Researcher: The target is an antibiotic biosynthesis monooxygenase from Geodermatophilaceae: MFVVTRFRPPDRAALLADGAVLLDALRARPGFLGGEFGTAADDDGLCALLTTWEGVGAYRRALSAAEVKIAGAPVWVHAVDEPGVYLDS

The starting design is a 70-residue minibinder: SEEMEIVAQIRLWERFTREVAKDPNLYRQYSEKYDQVKADHPGISEDAMMLEILKIMEGLLKEFRARNGQ

Predicted complex (target, then binder):
């Protein structure tokens, strides 16, 4: 399964820096398989975080980790309200 | 299914996180309820605390949306 979260930050450079810190925190969590943080090629105000996990339980548990909460606070506030969890059928 | 319950919990967490950033009163109400759970359940496990936090978030979001017509 994978997770895509899109963001519309007021400060793209700050989000990219904060997103890198968040991705490092997620990388340390059990069940993390991979991730990328990037900017939309044709929309300067749009960023995305893609992560891959062994399962939704691993992702939910990662969100609860103190290190992820701290790193994630300046990032998740800019997330677009839309479905982000994609399941393997 | 259990997977869909976890997905719903993730969505609740995402939505609450964005709303608390916008509303200092919501953050204060969350903090008060959070502190009450810790006081009522000394030594609560991380997994049990996670479930209590989700209950707080669900209740507060329901109240917030009712007040704001969302």
């Amino acid at each position: 399964m994978f997770v895509v979260t899109r963001f519309r930050p007021p400060d793209r450079a700050a989000l990219l820096a904060d997103g890198a810190v968040l991705l490092d925190a997620l990388r340390a969590r059990p069940g993390f398989l991979g991730g990328e943080f990037g900017t939309a090629a044709d929309d300067d105000g749009l960023c995305a975080l893609l992560t891959t996990w062994e399962g939704v339980g691993a992702y939910r548990r990662a969100l609860s980790a103190a290190e992820v909460k701290i790193a994630g606070a300046p990032v998740w506030v800019h997330a677009v309200d839309e479905p982000g969890v994609y399941l393997d059928s | 299914s259990e997977e869909m319950e976890i997905v719903a919990q993730i969505r609740l967490w995402e939505r609450f996180t964005r709303e608390v950033a916008k509303d200092p009163n919501l953050y204060r109400q969350y903090s008060e309820k959070y502190d009450q759970v810790k006081a009522d359940h000394p030594g609560i496990s991380e997994d049990a605390m996670m479930l209590e936090i989700l209950k707080i978030m669900e209740g507060l979001l329901k109240e917030f949306r009712a007040r704001n017509g969302q």

How does it sit?

Modeller: All structures and outcomes here are computed predictions, not measurements. Binder helix 1 supplies most of the interface. Its I6, I10 and W13 cover a helical target patch including V56, Y59, R60, L63 and W76, while its R11, R15 and R18 form salt bridges with target loop residue D81. From helix 3, M50 reaches target R60.

Researcher: Binder E3 rests against target V56. What does E3D do?

Modeller: It is predicted to be neutral, so the start remains the running best. Aspartate still reaches V56, suggesting the extra length is unnecessary.

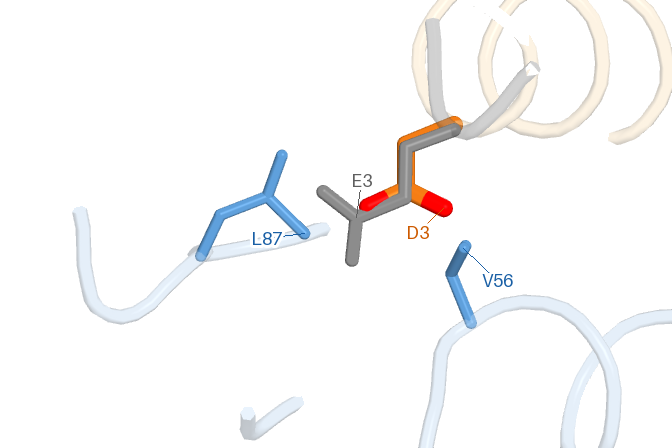
E3D beside target V56 and L87, with the old side chain gray, the new one orange and target residues blue. The close-ups each come from a single predicted structure, whose polar contacts are dashed; the text follows the consensus of the predictions, so the two can differ.

Researcher: What about M50E, where methionine lies against target R60?

Modeller: The predicted effect is neutral, and the edit is dropped. Glutamate forms a salt bridge with R60 and a hydrogen bond to target S64, perhaps only repaying the cost of shedding water.

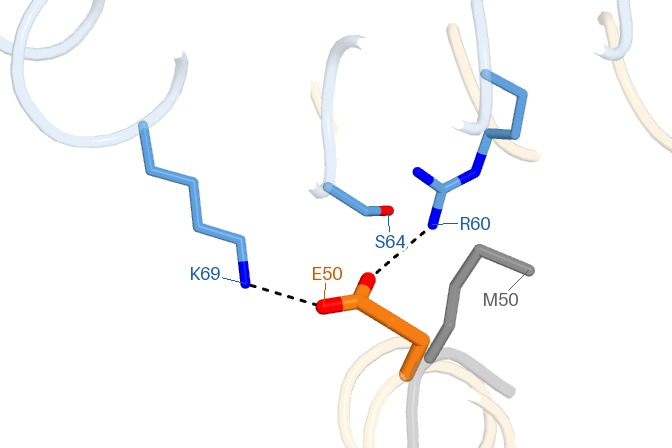
M50E with target R60, S64 and K69.

Researcher: E14, in helix 1, grazes target Y59 and E82. How does E14K fare?

Modeller: No real change is predicted. Lysine hydrogen-bonds to target T5 and Y59 and touches W76, but binder R11 loses its hydrogen bond to the E82 backbone. Gains and losses may cancel.

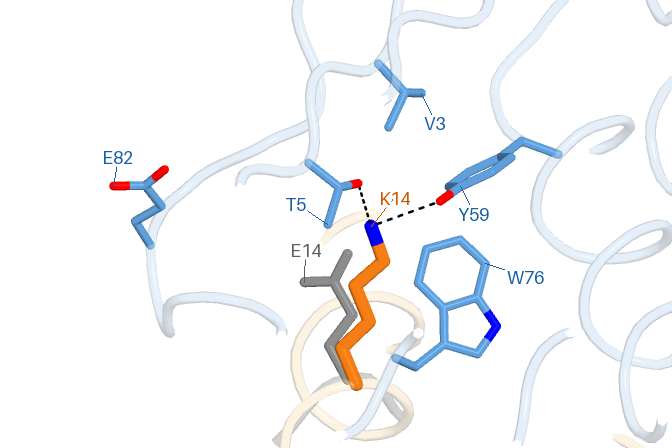
E14K with target T5, Y59, W76 and E82.

Researcher: And L54D, at a helix 3 leucine that only brushes target R60?

Modeller: This is also predicted to be neutral. Aspartate forms a salt bridge with R60, but as at position 50, pairing that charge seems to bring little net gain.

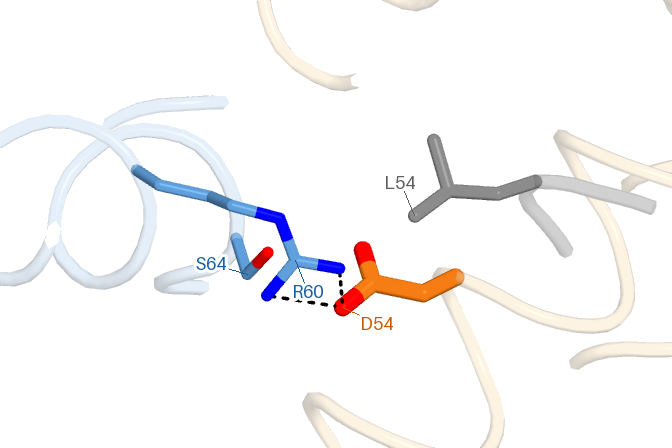
L54D with target R60 and S64.

Researcher: M57, further along helix 3, has no lasting target contact. What happens with M57Q?

Modeller: The prediction is neutral, leaving the start as the running best. Glutamine does not engage the target either, which probably explains it.

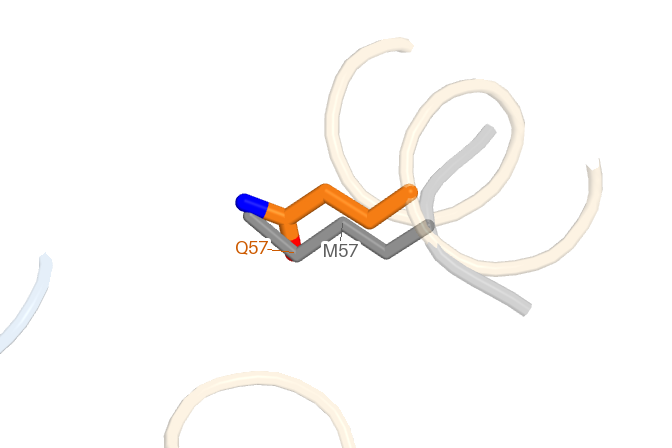
M57Q, with no target residue near enough to draw.

Researcher: Binder R11 pairs with target D81 and hydrogen-bonds to the E82 backbone. What does R11K do?

Modeller: The predicted effect is large and positive, making this design the running best. Lysine holds no steady contact, and binder R15 loses its D81 bridge. However, helix 2 now engages: its Y27 hydrogen-bonds to target K69 and touches A73, and its Y30 also meets K69. Releasing the arginine may let the binder settle differently.

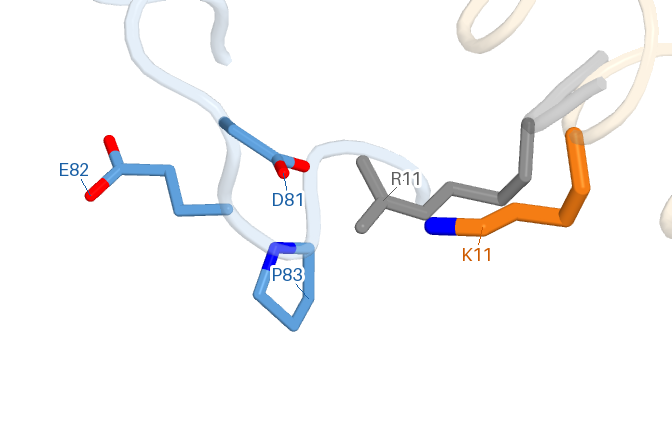
R11K with target D81, E82 and P83.

Researcher: With K11 carried forward, what about K22A, at a helix 1 position without persistent target contact?

Modeller: It is predicted to be strongly deleterious. Alanine skims target V77, and binder Y27 loses its hydrogen bond to target K69. The pose may shift, but local contacts do not explain so large an effect.

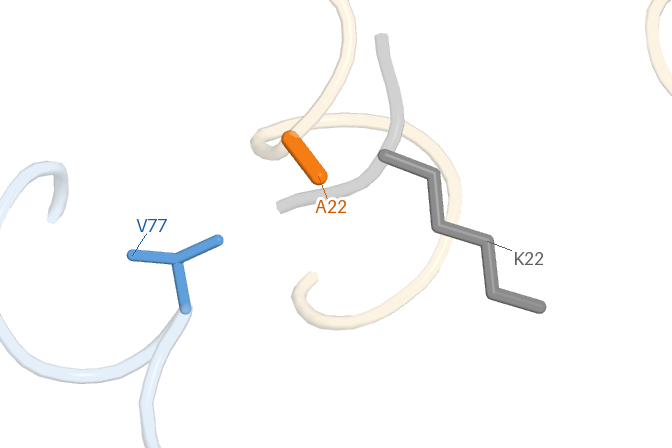
K22A near target V77, with the old binder laid onto the new pose.

Researcher: Binder I10 nestles among target Y59, R60, L63 and V85. How does I10W do?

Modeller: The predicted effect is strongly negative. The binder can no longer be placed reliably, so its contacts are unknown. Tryptophan is probably too bulky here.

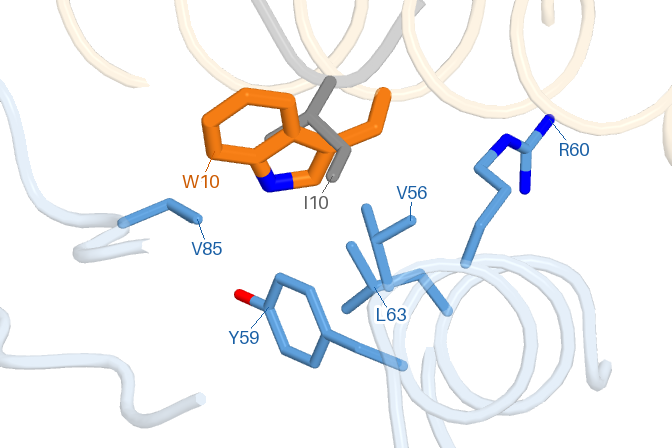
I10W with target V56, Y59, R60, L63 and V85.

Researcher: Binder W13 lies against target L63 and W76. What follows from W13I?

Modeller: A large negative effect is predicted. Isoleucine keeps L63 but loses W76, and binder I10 also loses L63. The broad indole ring seems better able to span this hydrophobic surface.

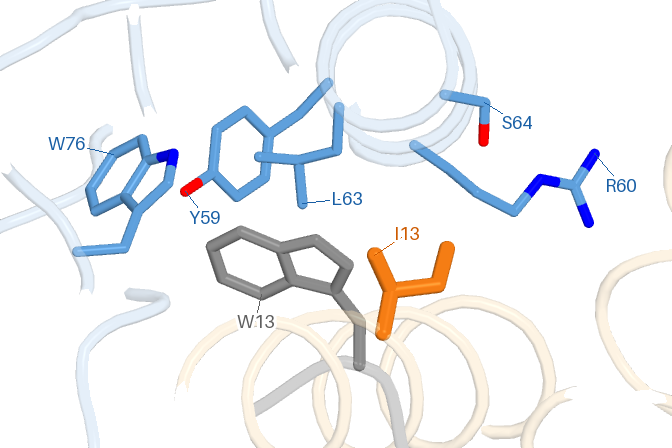
W13I with target Y59, R60, L63, S64 and W76.

Researcher: Binder R18 forms a salt bridge with target D81. And R18N?

Modeller: That edit is predicted to be deleterious. Short, uncharged asparagine loses hold of the target, and binder Y34 loses hydrogen bonds to the backbone of target S64 and A66. The bridge may help steady the wider interface.

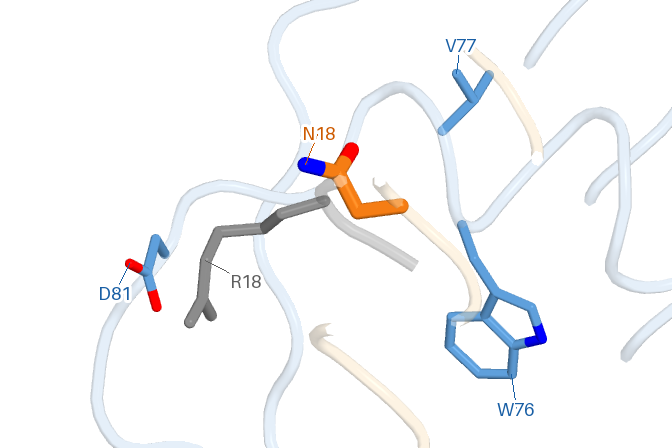
R18N with target W76, V77 and D81.

Researcher: V37, in helix 2, makes no regular target contact. What about V37K?

Modeller: The prediction is strongly negative. Lysine makes none either, while binder Y27 and S31 lose their hydrogen bonds to target K69. A long, charged side chain might disturb how helix 2 sits.

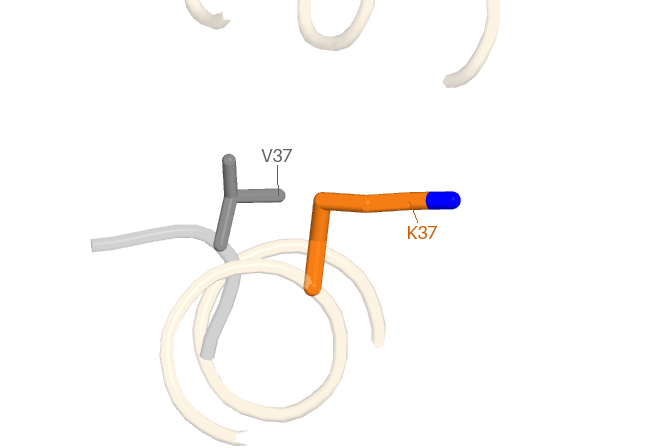
V37K, with no target residue within drawing range.

Researcher: Returning to binder W13 and its contacts with target L63 and W76, what does W13L do?

Modeller: It is predicted to be deleterious, though less so than isoleucine. Leucine touches target R60, L63 and S64, which may partly compensate. Both replacements lose W76, suggesting that contact matters.

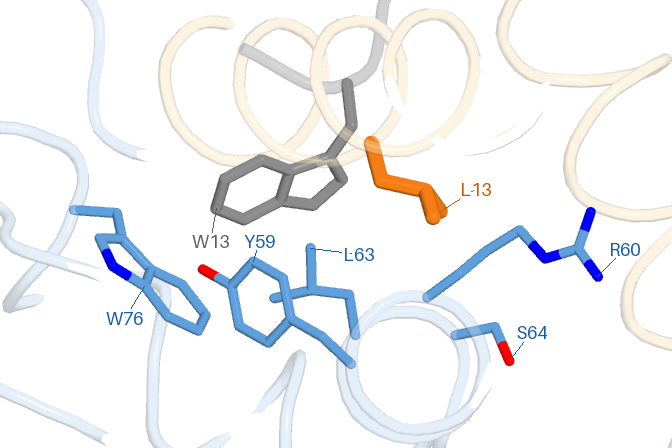
W13L with target Y59, R60, L63, S64 and W76.

Researcher: In the running best, M50 touches target R60 and R61, and its backbone hydrogen-bonds to R60. How does M50Y fare?

Modeller: Its predicted effect is large and negative. Tyrosine lies against target R60 and S64, while binder Y27 and S31 lose their bonds to target K69. Accommodating it may displace helix 2.

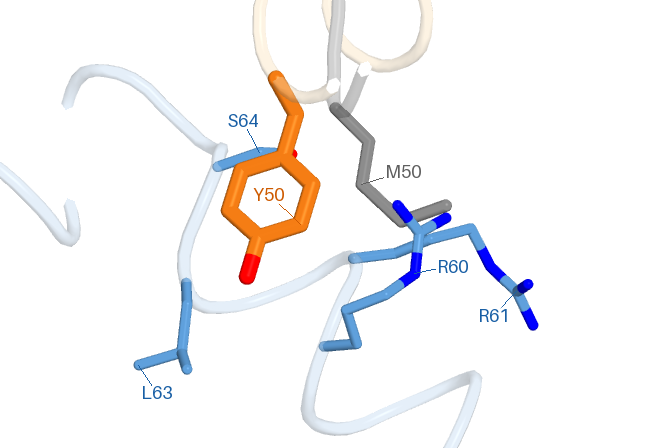
M50Y with target R60, R61, L63 and S64.

Researcher: What about I10Q, at the isoleucine surrounded by target Y59, R60, L63 and V85?

Modeller: This design is predicted to be strongly deleterious, and no trustworthy pose emerges. A polar amide probably suits this largely hydrophobic site poorly. Together with I10W, it suggests that both size and nonpolar character count.

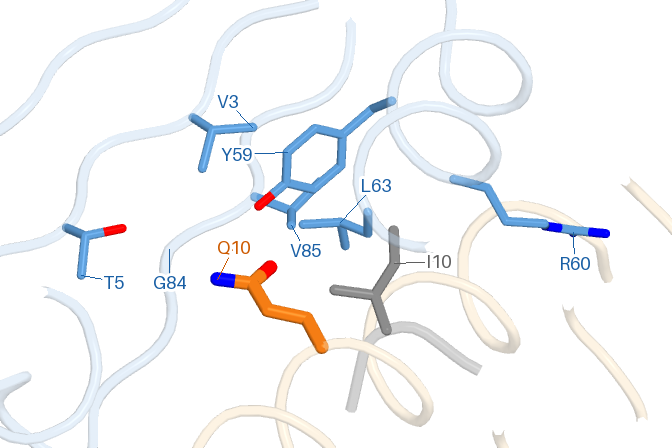
I10Q with target residues including Y59, R60, L63 and V85.

Researcher: And M50F, replacing the methionine beside target R60 and R61?

Modeller: It is predicted to be strongly beneficial and joins R11K in the running best. Phenylalanine contacts target R60 and L63. Binder K11 now bonds to target D81 and the E82 backbone, and binder V7 meets target V85. Reaching hydrophobic L63, which methionine, glutamate and tyrosine all miss, may be the reason. Tyrosine's hydroxyl could prevent its ring from settling the same way.

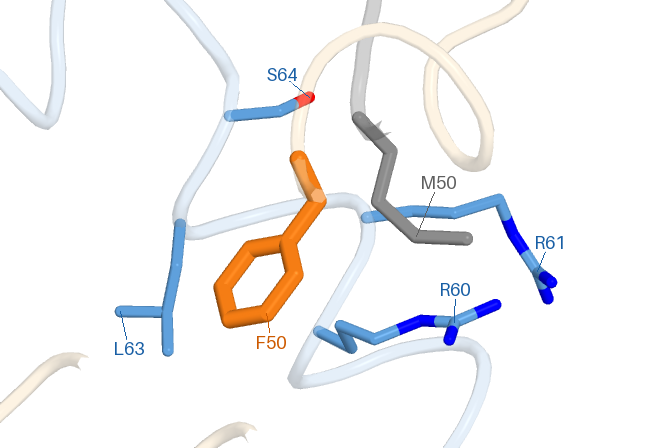
M50F with target R60, R61, L63 and S64.

Researcher: E46, in helix 3, forms a salt bridge with target R29, touches R61 and hydrogen-bonds through its backbone to S64. What does E46D do?

Modeller: The predicted effect is neutral, so E46 stays. Aspartate preserves these contacts, suggesting either acid fits.

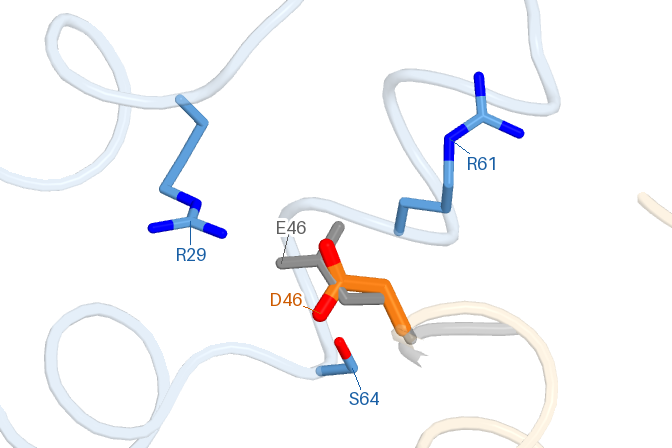
E46D with target R29, R61 and S64.

Researcher: Which design is best overall?

Modeller: The one carrying R11K and M50F, predicted to be far better than the start and with a confidently modelled interface: SEEMEIVAQIKLWERFTREVAKDPNLYRQYSEKYDQVKADHPGISEDAMFLEILKIMEGLLKEFRARNGQ

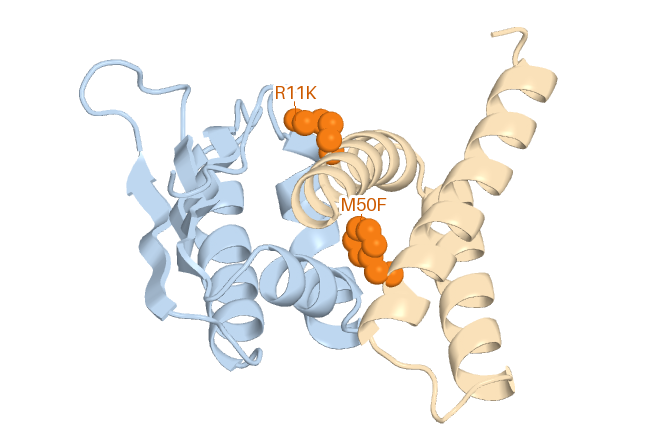
The final complex, with the target pale blue, the binder pale orange and side chains that differ from the start as orange spheres.

Researcher: What does this target want from a binder?

Modeller: The predictions favor a hydrophobic center around target L63: a compact isoleucine at binder position 10, a tryptophan at 13 that also reaches target W76, and phenylalanine at 50. Around it, they favor binder R18 paired with target D81, and lysine over arginine at 11. Either acid serves at 3 and 46. Helix 2 also appears important, since many deleterious edits cost binder Y27 its bond to target K69.

They disfavor bulky or polar replacements at 10, smaller aliphatic ones at 13, asparagine at 18 and tyrosine at 50. New salt bridges to target R60 bring no predicted gain in the starting design. Finally, binder K22 and V37 suggest that a residue without steady target contact is not necessarily free to change.